Designing a minibinder against an anti-sigma factor antagonist

The target is an anti-sigma factor antagonist from Gammaproteobacteria.

Target sequence: MAGTETLNLPNRFDYSHHRKFDESYASLLSDETCKEIILDFSRVEYIDSAAIGMIVLLQKKCTNLQKIAKIKGAYGATVDILDMAHMQKLFEFI

Starting binder sequence: SYVDKIIKMLEELLEKLPDNKLLKKSYEFVKRIKENEGEPRSPKQEERLKQVEIYVKGLREYLKQ

All structures and binding outcomes here are computed predictions, not measurements.

1. In terms of binding the target, K21E/K25L is predicted to make the binder far inferior to the running best, which is the starting design. Both lysines sit in binder helix 2. K21 rests against target M84 and shares a backbone-to-backbone hydrogen bond with it, while K25 only grazes the same methionine. The mutant has no reliable bound pose, so its new contacts are unknown. Removing both positive charges and adding a negative one may disturb this end of the helix, but the effect cannot be assigned to either swap alone. Neither is kept.

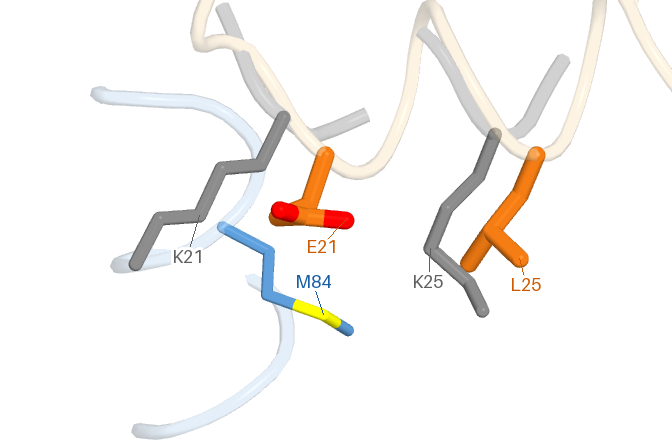
The K21E/K25L swaps beside target M84, with old side chains in gray, new ones in orange and the target in blue. Dashes in these pictures mark polar contacts in a single prediction; the text follows the consensus of the predictions, so the two can differ.

2. The swap under evaluation is K64M, and the resulting mutant is predicted to be a looser binder than the running best. Binder K64 lies in the loop at the end of the chain and has a backbone-mediated hydrogen bond with target K60. With methionine there, the binder cannot be placed on the target with confidence. Methionine keeps much of lysine's length but has no charge, so this position may prefer a polar residue, although the old contact does not establish that. K64 stays.

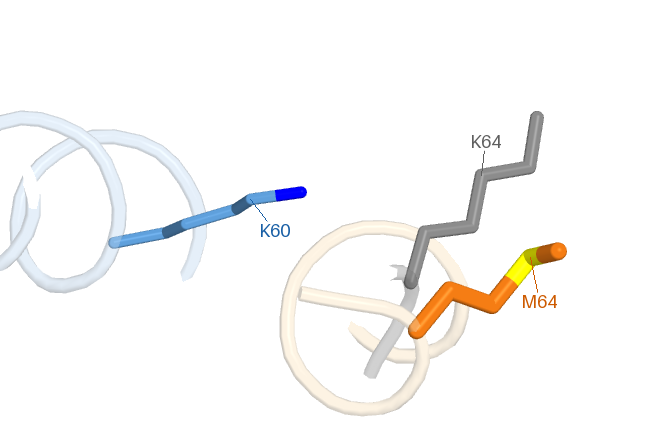
The K64M swap, with target K60.

3. The G58A mutant is expected to gain a great deal of affinity for the target. Glycine 58, in binder helix 3, hardly reaches target G53 and V56. Alanine adds a methyl group that settles against target G53 and L57, and binder E61 gains a salt bridge with target K60. A glycine in a target helix leaves a shallow hollow, which the methyl plausibly fills. Alanine also favors a helix much more than glycine does, so packing and helix stability may both contribute. G58A is carried forward.

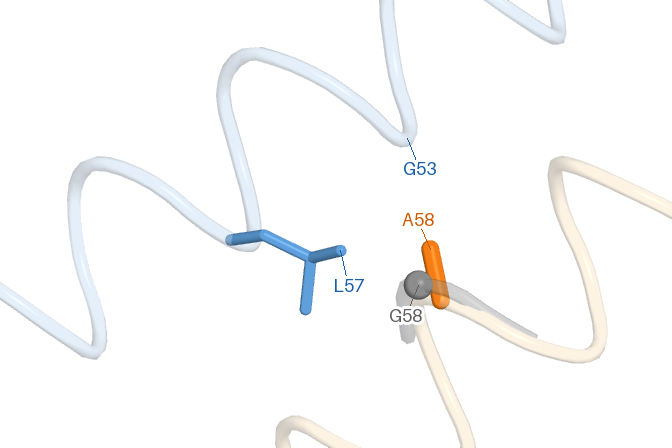
The G58A swap, with target G53 and L57.

4. After L22I, the predicted affinity for the target is much lower. Binder L22, in helix 2, nestles among target S49, I52, M84 and A85, and its backbone hydrogen bonds to that of M84. Isoleucine retains only the packing with M84 and A85, and binder K25 also loses contact with M84. Leucine and isoleucine are equal in size, but isoleucine branches at the beta carbon, next to the backbone. That shape probably keeps it from reaching across the patch. L22 is retained.

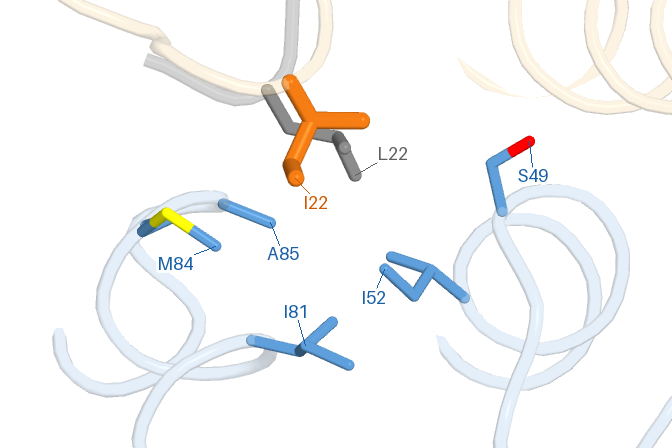
The L22I swap, with target S49, I52, I81, M84 and A85.

5. The binder receives the swap V52I, and the computed outcome for binding is essentially no change. Binder V52, in helix 3, only brushes target S49, and isoleucine does the same. The extra carbon finds no new partner, which suggests that this side chain lies at the margin of the interface. The running best keeps valine.

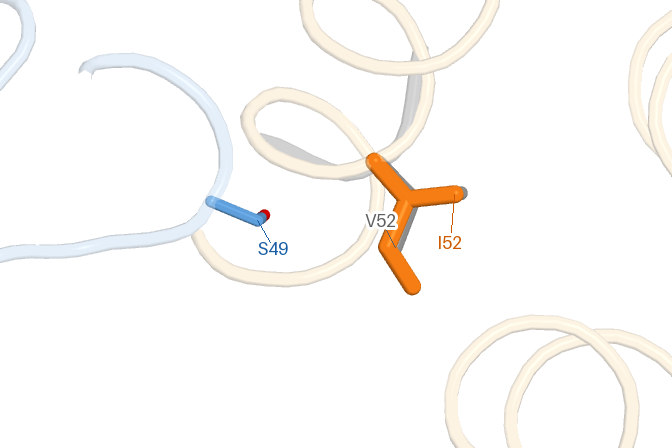
The V52I swap, with target S49.

6. For binding the target, Y62D is predicted to leave the binder far inferior to the running best. Binder Y62, near the end of helix 3, lays its ring against target V56, K60 and L90. No dependable pose emerges for the mutant. Valine, leucine and the hydrocarbon stem of lysine form a largely nonpolar surface. Aspartate is probably too short to cover it, and burying a carboxylate there would be costly, even with a lysine nearby. The swap is dropped.

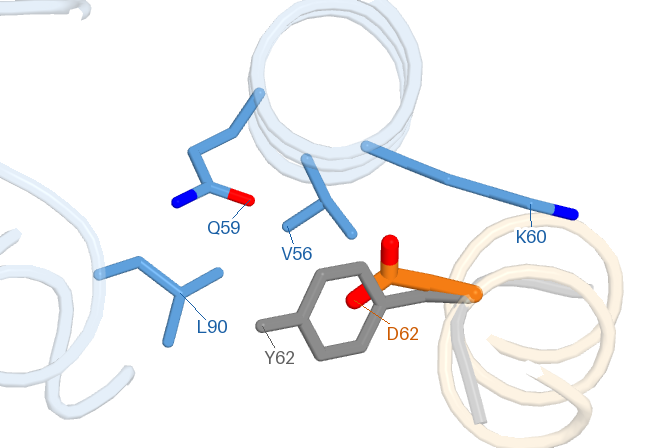
The Y62D mutant laid onto the earlier design's pose, with target V56, Q59, K60 and L90.

7. Next comes Q51V, and the resulting mutant is modelled as a much looser binder than the running best. Binder Q51, in helix 3, lies against target D48 and A50 and has a backbone-mediated hydrogen bond with S49, where a target loop runs into a helix. The placement of the valine mutant is too uncertain to read contacts from. Valine is beta-branched and a poor helix former, so it may strain helix 3 or crowd this close approach to the target. The running best is unchanged.

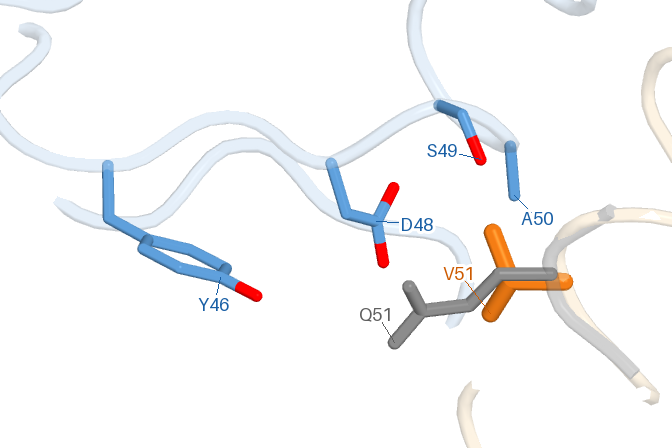
The Q51V mutant laid onto the earlier design's pose, with target Y46, D48, S49 and A50.

8. The Y55N mutant is expected to lose much of its affinity for the target. Binder Y55, in the middle of helix 3, covers target S49 and I52, which binder L22 also touches from helix 2. With asparagine, no trustworthy bound arrangement is found. A short polar amide offers little to an isoleucine, and losing the ring likely opens a gap where both binder helices meet the target. Y55 stays.

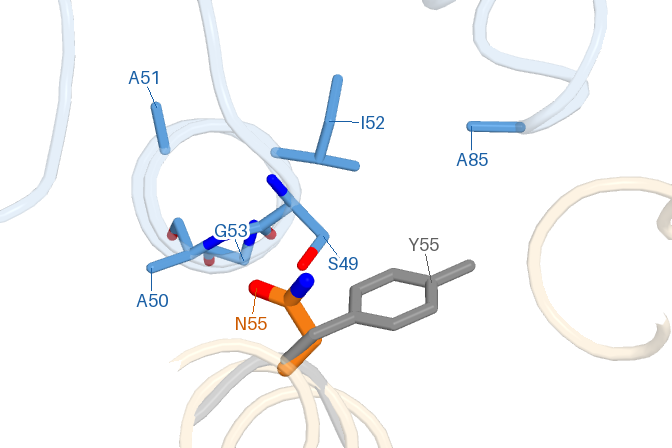
The Y55N mutant laid onto the earlier design's pose, with target residues including S49, I52 and A85.

9. After I54Y, the predicted affinity for the target is higher. Binder I54, in helix 3, contacts target Y15 and A50. Tyrosine keeps both and extends to target H18, G53 and M54. Elsewhere, binder N20 comes to rest on target H86, and binder K50 on target Y15. The target apparently has room here that isoleucine leaves unused, and a flat aromatic ring is a good partner for tyrosine, histidine and methionine side chains. I54Y joins G58A in the running best.

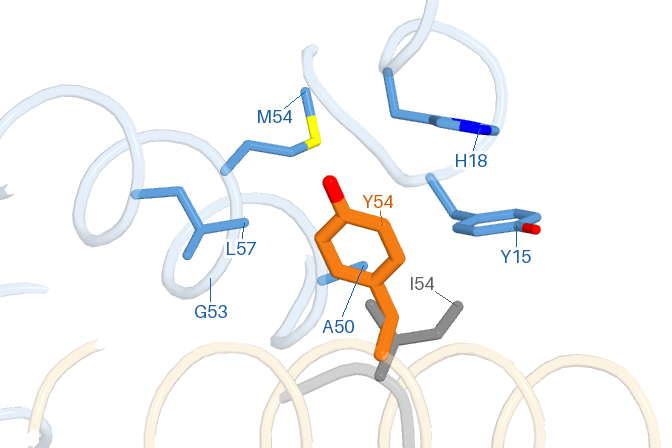
The I54Y swap, with target Y15, H18, A50, G53, M54 and L57.

10. The swap Y55A is made in the binder, and the computed outcome for binding is a steep decline. Alanine still touches target S49 but no longer reaches target I52, and binder L22 loses its packing against target M84. Binder N20 shifts from target H86 to A85, touching it and hydrogen bonding to its backbone, which evidently does not compensate. Since alanine suits a helix well, the likeliest reading of both Y55N and Y55A is that the large ring is missed. Tyrosine is retained.

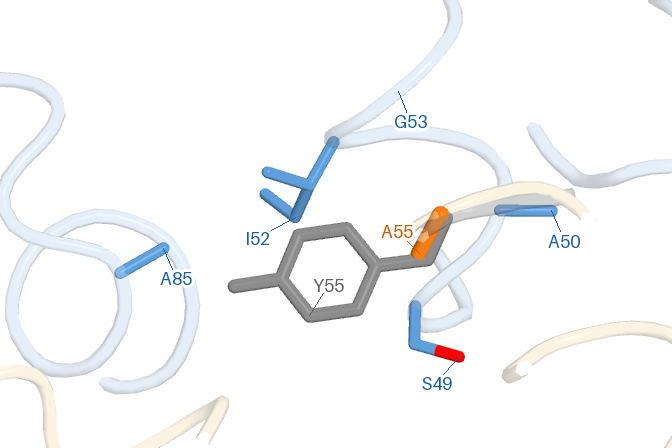
The Y55A swap, with target S49, A50, I52, G53 and A85.

11. In terms of binding the target, S26D/Q51A is predicted to make the binder superior to the running best. Binder S26, in helix 2, has no consistent contact with the target, whereas aspartate forms a hydrogen bond with target S49. In helix 3, alanine 51 still rests on target D48 but gives up the hydrogen bonds that Q51 makes with D48 and S49. Contacts of binder N20 with target H86 and of binder L59 with target V56 also lapse. A carboxylate is a good acceptor for serine, and small, helix-friendly alanine may fit where branched valine does not. Neither swap is tested alone, so the credit belongs to the pair, and both are carried forward.

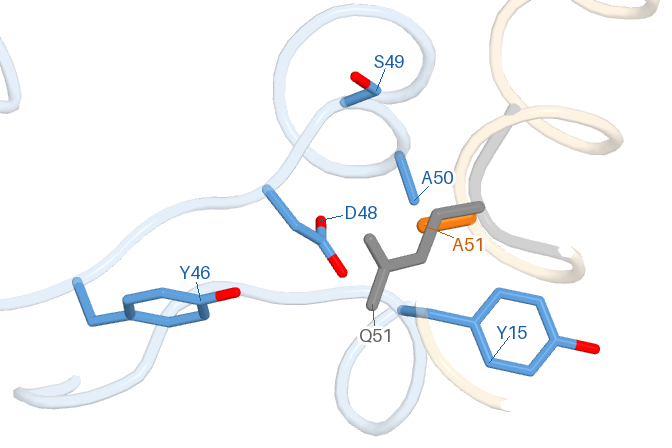
The Q51A swap, with target Y15, Y46, D48, S49 and A50.

12. The swap being evaluated is L59F, and the mutant is predicted to bind more loosely than the running best. Binder L59, in helix 3, just skims target V56, and phenylalanine engages it no better. Meanwhile binder L22 loses contact with target S49. The bulkier ring may nudge the binder's helices out of their arrangement without adding any interface, though the contacts give only indirect evidence for this. L59 stays.

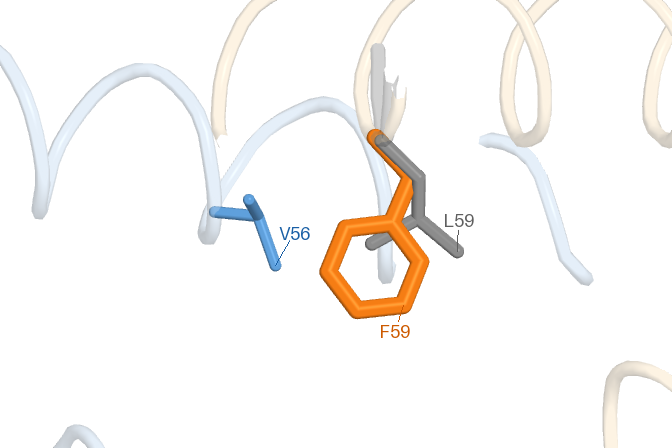
The L59F swap, with target V56.

13. The L22Y mutant is expected to keep roughly the affinity of the running best. Tyrosine preserves leucine's contacts with target S49, I52, M84 and A85 and adds target I81, while binder N20 gains contact with A85. A wider footprint therefore need not raise predicted affinity. Set beside L22I, the result suggests that reach and shape matter more than size here, since leucine and tyrosine both branch farther from the backbone than isoleucine. The running best keeps leucine.

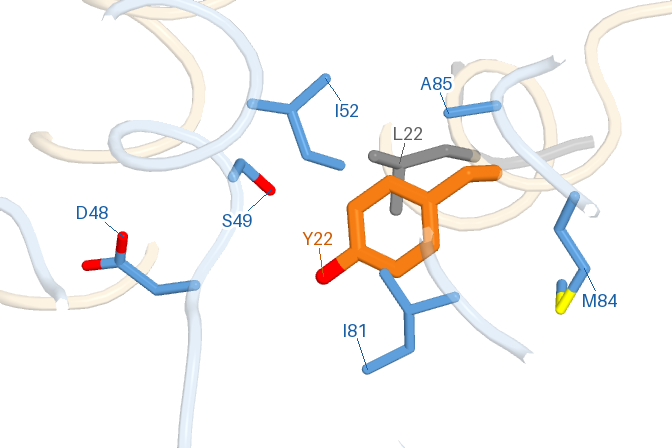
The L22Y swap, with target D48, S49, I52, I81, M84 and A85.

14. After E61F, the modelled affinity for the target is about the same. Binder E61, in helix 3, leans on target L57 and has a backbone-mediated hydrogen bond with target K60. Phenylalanine lies against both residues but lacks that bond. Binder Y62 now makes such a bond with K60, binder Y54 reaches target L57, and binder L59 meets target V56. The added nonpolar packing may simply offset the loss of a negative charge near a target lysine. The swap is not adopted.

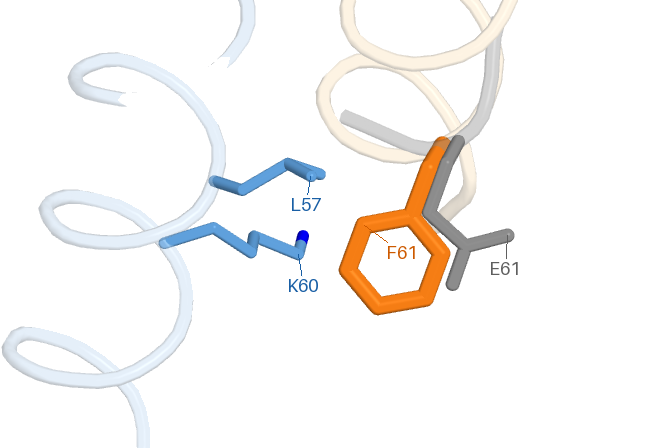
The E61F swap, with target L57 and K60.

15. The binder is given K25N, and the predicted outcome for binding is no real change. Binder K25, in helix 2, lies along target M84, which the shorter asparagine scarcely reaches. That contact seems to contribute little. It also hints that losing K25 is not by itself the trouble in K21E/K25L, although glutamate at 21 and leucine at 25 both remain possible causes. K25 is kept.

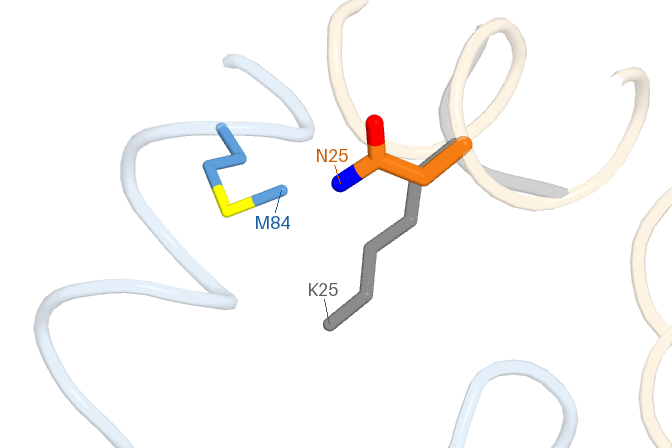
The K25N swap, with target M84.

16. For binding the target, A51K/Y55H is predicted to make the binder far inferior to the running best. In binder helix 3, A51 sits against target D48, and Y55 against target S49 and I52. The mutant finds no convincing pose, so there is no evidence that the lysine pairs with D48. Histidine is smaller and more polar than tyrosine, which fits the other losses at position 55, but a long lysine could also crowd position 51. The effects cannot be separated, and both swaps are discarded.

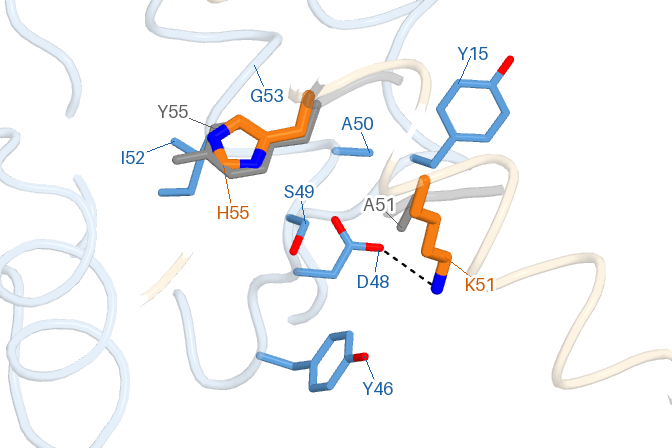
The A51K/Y55H swaps, with target residues including D48, S49, A50 and I52.

The best design overall carries S26D/Q51A/I54Y/A58 in place of the starting residues, with A58 coming from the G58A swap. It is predicted to bind far better than the starting design, and its modelled interface is confident.

Final binder sequence: SYVDKIIKMLEELLEKLPDNKLLKKDYEFVKRIKENEGEPRSPKQEERLKAVEYYVKALREYLKQ

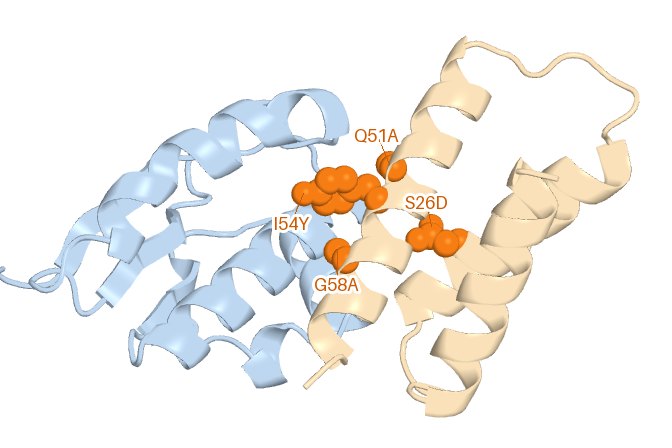
The whole final complex, with the target in pale blue, the binder in pale orange and the side chains that differ from the start as orange spheres.

The predictions favor a binder whose helix 3 presents large aromatic side chains around one small one. Binder Y54 spreads over target Y15, H18, A50, G53 and M54, binder Y55 covers target S49 and I52, and binder Y62 covers target V56, K60 and L90. Between them, alanine at binder position 58 fits against target G53 and L57. From helix 2, position 22 needs a side chain that spans target S49, I52, M84 and A85, as leucine and tyrosine do, while binder K21 holds to the backbone of M84. Binder D26, hydrogen bonded to target S49, is favored in combination with a small A51 beside target D48.

The binder swaps V52I, E61F and K25N are tolerated without predicted gain. The predictions argue against shrinking Y55, replacing Y62 with aspartate, or placing beta-branched residues at binder positions 22 and 51. They also disfavor phenylalanine at 59, methionine at 64, and the combinations K21E/K25L and A51K/Y55H.